Reshaping a nanobody against a BrnT family toxin

The starting design is a 126-residue nanobody, modelled with its three binding loops (CDR1, CDR2 and CDR3) and part of its framework against a BrnT family toxin from Acidithiobacillus.

Starting binder: QVQLVESGGGLVQPGGSLRLSCAASGFTSSGLEIHGMGWFRQAPGQGLEAVAAILGSGGAAYYADSVKGRFTISRDNSKNTLYLQMNSLRAEDTAVYYCAARARRIYTRGRPIYYWGQGTLVTVSS

Target: MIIRRIRWDEQKHQSSLEKHGLDFRDADWVLESHYRLDVPVVRNDEMRLQSFAYVFEVLAVLSLAHAERGEESCIISFRKASAEEREMYHEWLENDFTD

Modelled complex:
Amino acid sequence: MIIRRIRWDEQKHQSSLEKHGLDFRDADWVLESHYRLDVPVVRNDEMRLQSFAYVFEVLAVLSLAHAERGEESCIISFRKASAEEREMYHEWLENDFTD
Amino acid sequence: QVQLVESGGGLVQPGGSLRLSCAASGFTSSGLEIHGMGWFRQAPGQGLEAVAAILGSGGAAYYADSVKGRFTISRDNSKNTLYLQMNSLRAEDTAVYYCAARARRIYTRGRPIYYWGQGTLVTVSS
């Protein structure tokens, strides 16, 4: 059964893995998280998402860039959130998140 | 069926070392895939504190600031076992340590499922 398809450019995957140490195969950690925050970004007239989630509540905040096209998620980058992104995510959780 | 079993706790002097183990079983046969594992701890009268986590099949590791440089998390996927090497132990590390796993259903969509072991006691005392 196919529920969701995740794909990526393999050159981008290898360079991102070398730079950030996060494997695109683990992107479902963010995509399936209950406390996921999505920030829409438009690049070259295409809608993309920058999505954020915790690792086990507070150990780290992960940042995933992906484009959604139909039933596929194209992973663009996967890294730890920057300090500014972590602050934004924490503020969203404290002020705007509804269960 | 699904089970996480911790071991390796005990009494140790400050500055000492311990290695905790967590054996995971029953996940694949229950239609589950472990997406990541971690260690949590709870001192008497305190809330649960996340200590360390590891994603995927041995991917990135993450640590609480209080344990960075002293603790190392690792996972042996061939034995489906999670480890926590604890060095330079301090009295404030005294707690029950719990193994946790975040799993997803292999064949269906759904929210991740969290599984917990029963804990192993670590006491750091002179």

All structures and outcomes here come from computational prediction, not measurement. Residues are numbered sequentially along each chain, not by an antibody scheme, and belong to the binder unless marked as the target's.

Two aromatic target residues organize the starting interface. His35, Leu55 and Arg102 gather around target Trp29, while Phe40, Ala53, Arg102 and Tyr114 lie against target Phe56. Nearby, Arg104 forms a salt bridge with target Asp28. Each new design is made from the running best and compared with it.

Does p.His35Ser + p.Arg102Lys + p.Thr108Glu leave predicted binding intact? Yes, and it improves it greatly. The binder shifts, and in CDR1 the small Ser35 makes a backbone hydrogen bond with target Trp29, where histidine had packed. In CDR3, Lys102 trades arginine's hydrogen bonds to target Trp29 and Ser33 for a salt bridge with target Asp28. Glu108 finds no lasting partner. This design alone cannot apportion the credit, and all three swaps are carried forward.

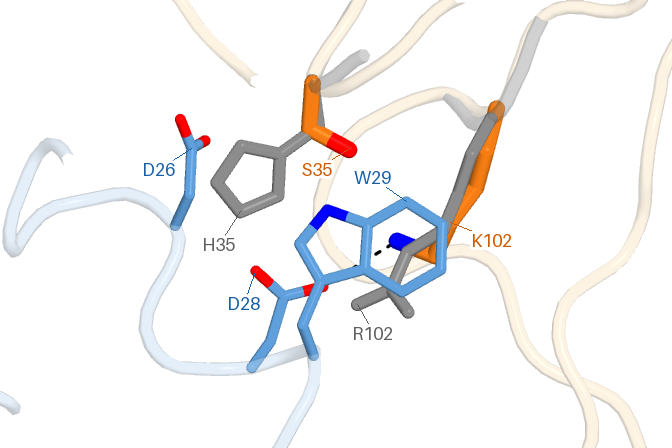
Swaps p.Arg102Lys + p.His35Ser near target Asp26, Asp28 and Trp29, with the old binder laid onto the new pose, old side chains gray, new ones orange and target residues blue. Dashes in these pictures mark polar contacts in a single prediction; the discussion ignores those that don't recur across predictions.

If the p.Lys102Val + p.Arg104Tyr + p.Arg105Lys variant were made, would it lose grip on the target? Yes, its predicted grip would loosen sharply. The three original CDR3 residues form salt bridges with target Asp28, Asp26 and Glu32, respectively. The variant cannot be placed reliably, but removing two positive charges from this acidic patch is a plausible cause.

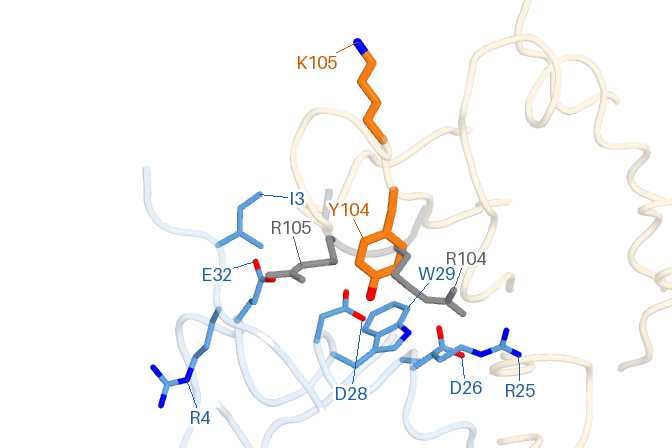
Swaps p.Arg104Tyr + p.Arg105Lys laid onto the earlier pose, near target Arg25, Asp26, Asp28 and Glu32.

Does the p.Tyr114Lys variant show enhanced affinity over the running best? No, its predicted affinity is diminished. Tyr114, late in CDR3, rests against target Phe56, whereas lysine pairs with target Glu57. The new salt bridge apparently does not repay the lost aromatic packing.

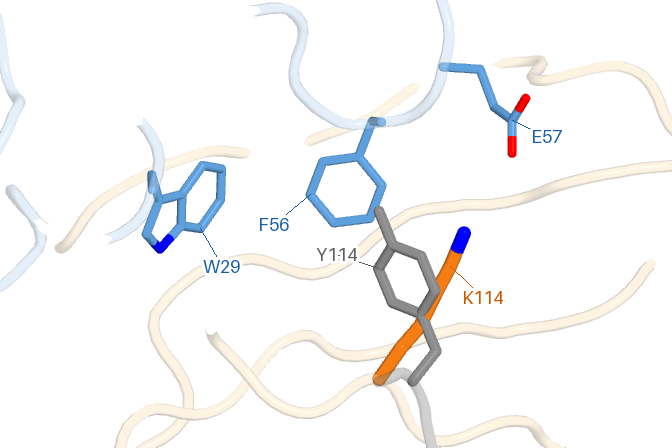
Swap p.Tyr114Lys with target Trp29, Phe56 and Glu57.

Is binding gained or reduced with p.Gly36Asn? Much reduced, in the prediction. Gly36 in CDR1 only grazes target Trp29 and Phe56, yet with asparagine no dependable pose emerges. There may be no room for a side chain, or the loop may need glycine's backbone freedom.

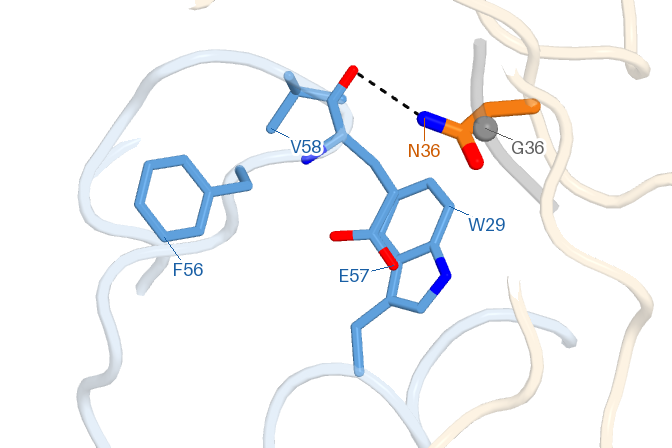
Swap p.Gly36Asn with target Trp29, Phe56, Glu57 and Val58.

In which direction does p.Tyr107Glu push predicted binding? Steeply downward. Tyr107 in CDR3 lies against target Asp28 and Glu32 and hydrogen-bonds to target Asp28 and Trp29. The variant has no trustworthy pose, probably because it removes the ring and brings a negative charge to an acidic surface.

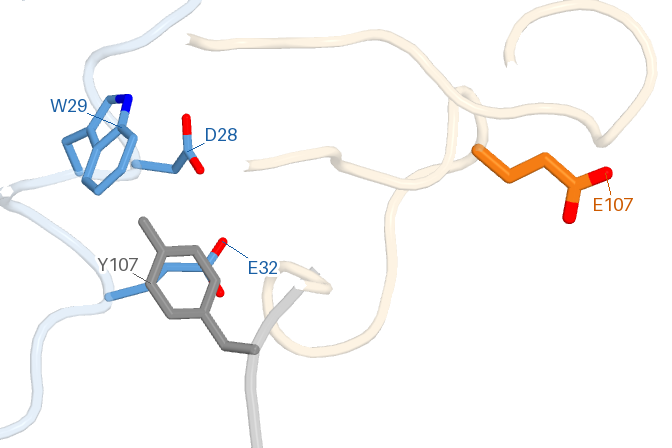
Swap p.Tyr107Glu laid onto the earlier pose, beside target Asp28, Trp29 and Glu32.

Does p.Ser35His + p.Lys102Arg + p.Arg105Ser leave binding intact? No, it is predicted to impair binding severely. Two swaps restore starting residues, and the third removes the arginine that pairs with target Glu32. The complex is too uncertain to show which matters most.

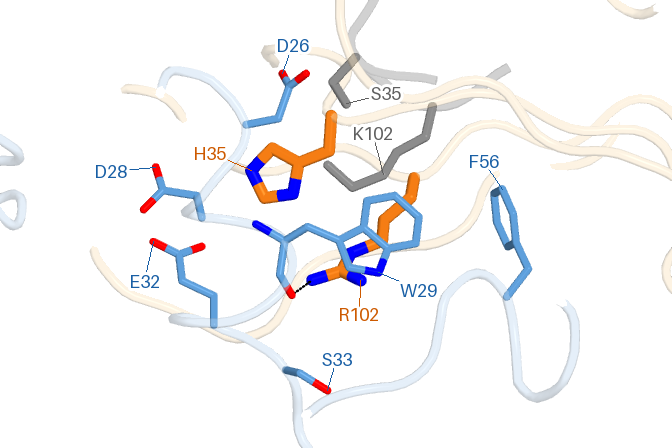
Swaps p.Lys102Arg + p.Ser35His near target Asp28, Trp29, Ser33 and Phe56.

Would a p.Gly59Thr + p.Gly110Asn + p.Tyr114Leu variant lose grip on the target? Yes, its modelled grip would loosen greatly. The binder moves, and position 110 in CDR3 loses its backbone hydrogen bond with target His34. Thr59 in CDR2 only skims the surface, while Leu114 still meets target Phe56. Losing either glycine's flexibility or the aromatic ring could contribute.

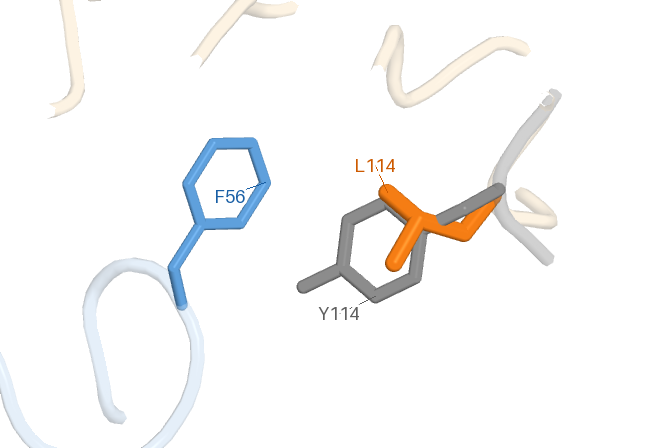
Swap p.Tyr114Leu beside target Phe56, with the old binder laid onto the new pose.

Does p.Gly38Phe + p.Gly58Gln + p.Gly59His enhance affinity over the running best? No, computed affinity is greatly diminished. Gly38 in CDR1 brushes target Phe56, and both CDR2 glycines brush target Gly21. No reliable pose is found with the larger side chains, which suggests crowding or distorted loops.

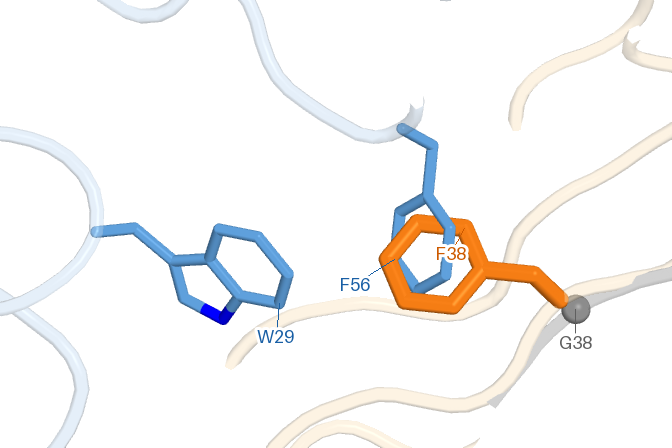
Swap p.Gly38Phe laid onto the earlier pose, near target Trp29 and Phe56.

Is predicted binding gained or reduced with p.Ser57His? Reduced. Ser57 in CDR2 hydrogen-bonds to target Asp23. Histidine spreads across target Asp23, Arg25 and Asp26, bonding to the last, but Arg105 meanwhile loses contacts with target Arg4, Asp28 and Glu32. A richer local contact need not improve the whole interface.

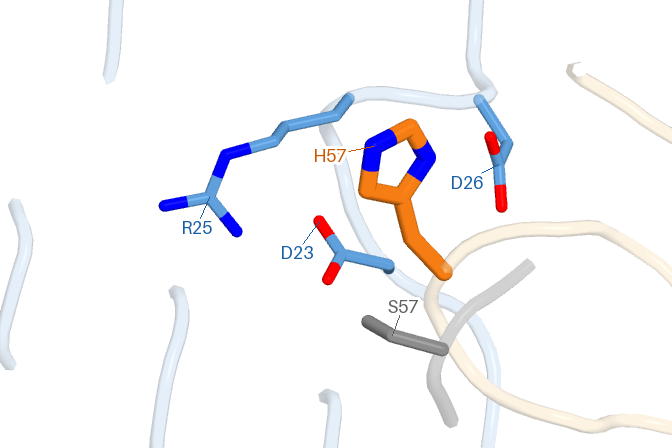
Swap p.Ser57His with target Asp23, Arg25 and Asp26.

In which direction does p.Lys102Tyr push binding? Far downward, by the prediction. Tyrosine stays against target Trp29 and also reaches target Val55 and Phe56, but cannot form the salt bridge with target Asp28. That pairing seems to be worth more here than extra nonpolar contact.

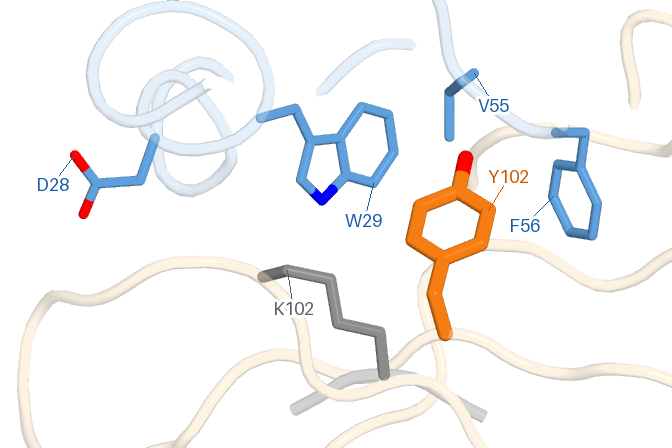
Swap p.Lys102Tyr with target Asp28, Trp29, Val55 and Phe56.

Does p.Lys102Arg leave binding intact? No, it badly impairs predicted binding. Arginine keeps the charge and the contact with target Trp29, yet it too loses the bridge to target Asp28. Where the charge sits appears to matter, and this lone reversal suggests that Lys102 contributes to the first design's gain.

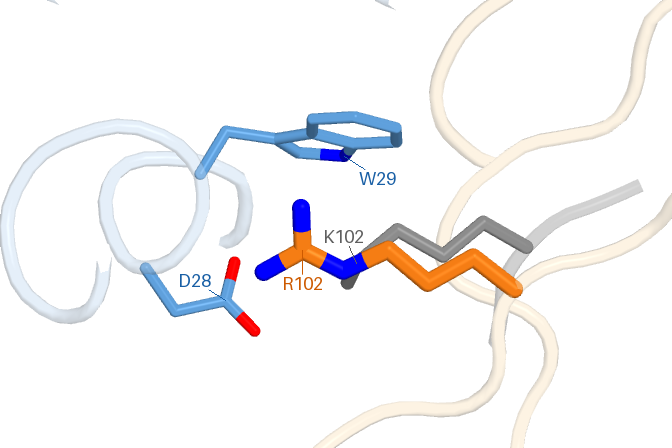
Swap p.Lys102Arg with target Asp28 and Trp29.

If the p.Arg105Ile variant were made, would it lose grip on the target? No, its predicted grip would tighten. Arginine's salt bridge with target Glu32 and its contacts with target Arg4 and Asp28 give way to a backbone hydrogen bond with target Glu32. Elsewhere, Ser35 gains hydrogen bonds to target Asp28 and Trp29, and Lys102 now pairs with both target Asp28 and Glu32. Branched isoleucine may help by reseating CDR3 more than through contacts of its own side chain. This design becomes the running best.

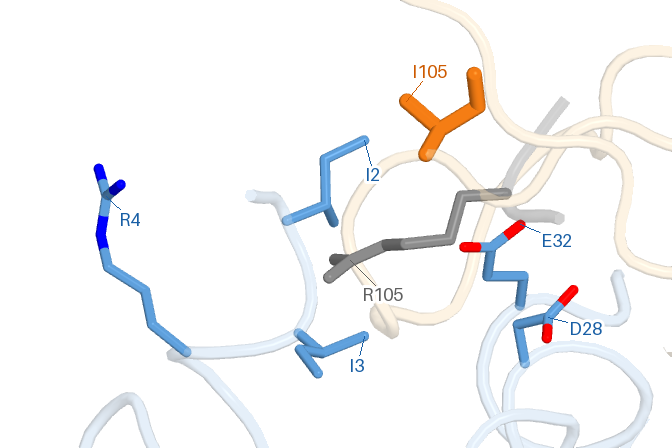
Swap p.Arg105Ile with target Ile2, Ile3, Arg4, Asp28 and Glu32.

Does the p.Ser35His + p.Lys102Arg + p.Glu108Thr variant show enhanced affinity over the running best? No, its expected affinity is much diminished. This is the starting sequence with only Ile105 added. His35 rests on target Trp29 without serine's hydrogen bonds, Arg102 lacks lysine's salt bridges, and Thr108 hardly reaches the target. Ile105 evidently cannot make up for these reversals.

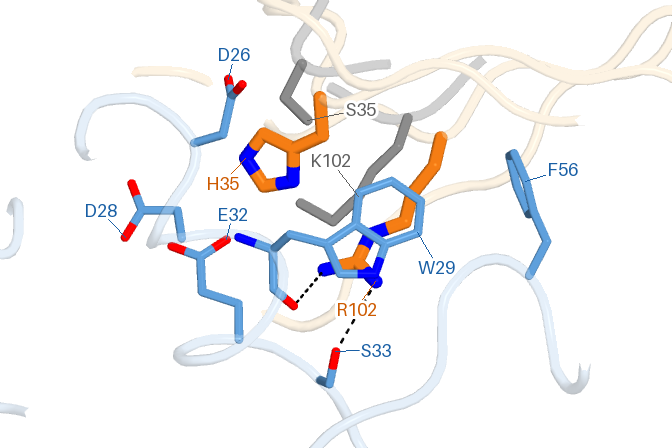
Swaps p.Lys102Arg + p.Ser35His near target Asp28, Trp29, Glu32, Ser33 and Phe56.

Is binding gained or reduced with p.Tyr114Leu? Strongly reduced, as modelled. In the running best, tyrosine touches both target Trp29 and Phe56, and leucine keeps only the latter. Lys102 also loses its salt bridges, so the ring may help hold that lysine in place.

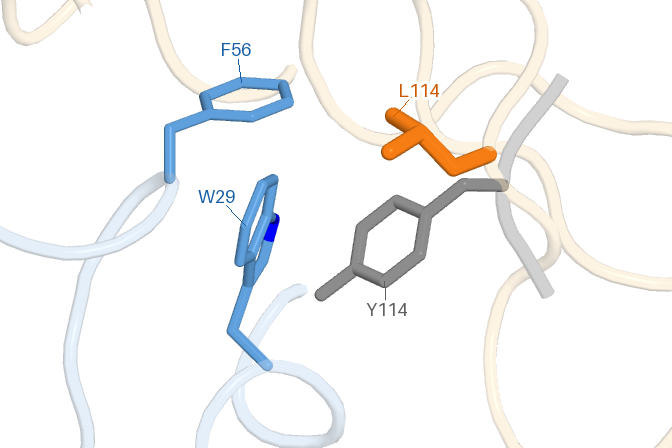
Swap p.Tyr114Leu with target Trp29 and Phe56.

In which direction does p.Arg109Tyr push computed binding? Downward. Arg109 in CDR3 hydrogen-bonds to the backbone of target Leu31 and Arg36, and lies against that arginine despite their like charges. Tyrosine holds no stable contact, and nearby Ile106 and Tyr107 lose hydrogen bonds, suggesting that Arg109 pins this part of the loop.

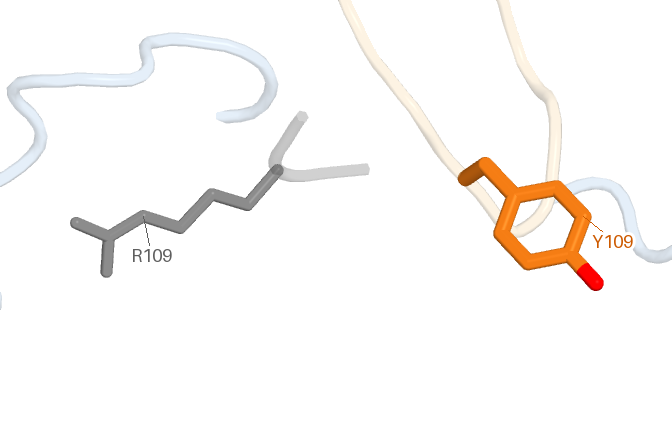
Swap p.Arg109Tyr with the old binder laid onto the new pose and no target residue near enough to draw.

Does p.Gly56Ser + p.Ala103Leu + p.Arg104Lys leave binding intact? No, it impairs predicted binding. Positions 56 in CDR2 and 103 in CDR3 have little contact before or after. Arg104 bridges target Asp26 and Asp28 and bonds to the backbone of target Arg25, whereas lysine merely rests against target Asp28. Arginine's broad, branched tip may suit this spot, though the swap is not tested alone.

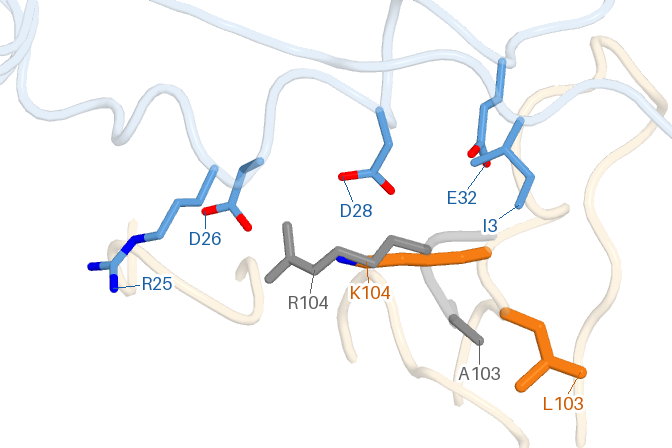
Swaps p.Arg104Lys + p.Ala103Leu near target Arg25, Asp26, Asp28 and Glu32.

Would a p.Pro112Ala variant lose grip on the target? No, its predicted grip stays about the same. Proline sits lightly by target Glu32 and His34. Alanine packs against target Glu32 and bonds to its backbone, but Gly110 loses its bond to target His34. These CDR3 changes may cancel, and the running best keeps proline.

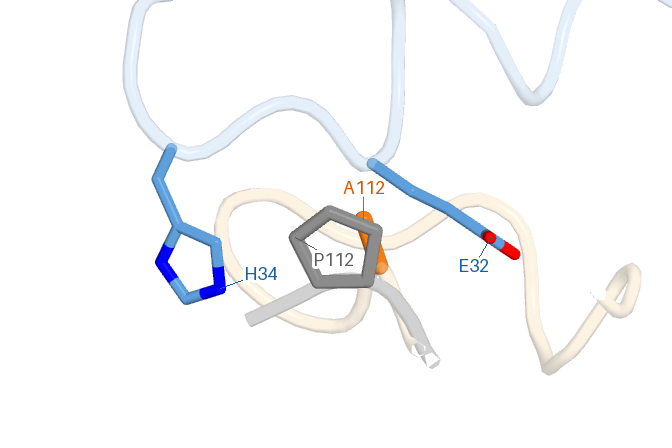
Swap p.Pro112Ala with target Glu32 and His34.

Does p.Gly56Pro + p.Arg104Trp + p.Gly110Arg enhance affinity over the running best? No, predicted affinity is sharply diminished, and no convincing pose remains. Tryptophan cannot supply the salt bridges of Arg104, proline may strain CDR2, and arginine may disturb the backbone bonds of Gly110 with target Glu32 and His34. Their effects cannot be separated.

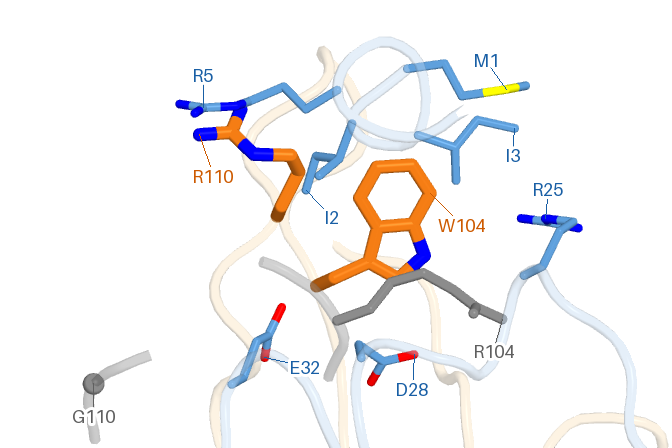
Swaps p.Arg104Trp + p.Gly110Arg laid onto the earlier pose, near target Ile3, Arg5, Arg25, Asp28 and Glu32.

Is predicted binding gained or reduced with p.Tyr107Glu, now alongside Ile105? Greatly reduced. Here tyrosine nestles among target Ile3, Ile6, Ala27, Asp28 and Leu31 and bonds to the backbone of target Arg25. Glutamate only grazes target Ile3. This largely nonpolar site, with an acid at hand, seems a poor home for a negative charge.

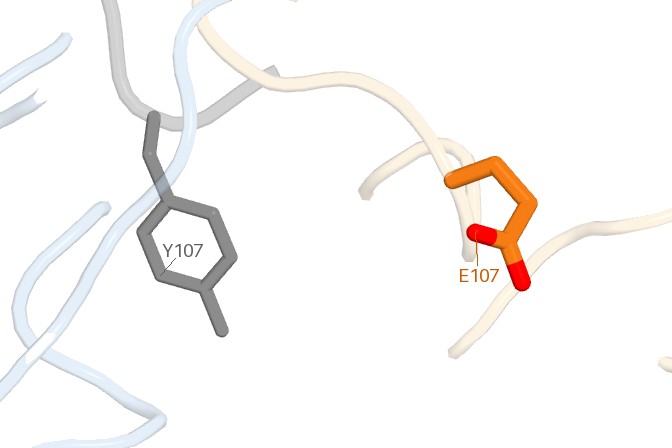
Swap p.Tyr107Glu with the old binder laid onto the new pose and no target residue near enough to draw.

The best design overall carries p.His35Ser + p.Arg102Lys + p.Arg105Ile + p.Thr108Glu. It is predicted to bind far better than the start, and its interface is modelled with confidence.

Final binder: QVQLVESGGGLVQPGGSLRLSCAASGFTSSGLEISGMGWFRQAPGQGLEAVAAILGSGGAAYYADSVKGRFTISRDNSKNTLYLQMNSLRAEDTAVYYCAAKARIIYERGRPIYYWGQGTLVTVSS

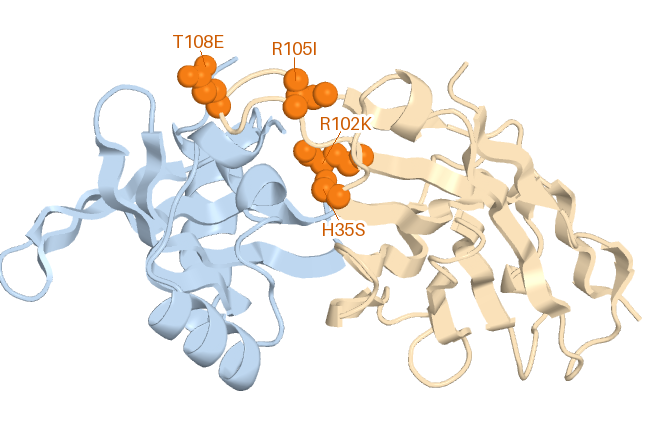
The whole final complex, with the target pale blue, the binder pale orange and side chains that differ from the start as orange spheres.

Against this target, the predictions favor well-placed positive charges facing target Asp26, Asp28 and Glu32: lysine specifically at binder position 102 and, on less direct evidence, arginine at 104. They favor tyrosine at 114, over target Trp29 and Phe56, and at 107, among target Ile3, Ile6 and Leu31. Isoleucine is preferred to arginine at 105, while Arg109 and Gly110 tie CDR3 to the target's backbone. A small, hydrogen-bonding serine fits at 35, although neither it nor Glu108 is tested alone.

The predictions disfavor an acid at 107, arginine or tyrosine at 102, and loss of the ring at 114. They also counsel care with loop glycines, even those that scarcely meet the target: every design replacing one fares worse, though only Gly36 is changed by itself.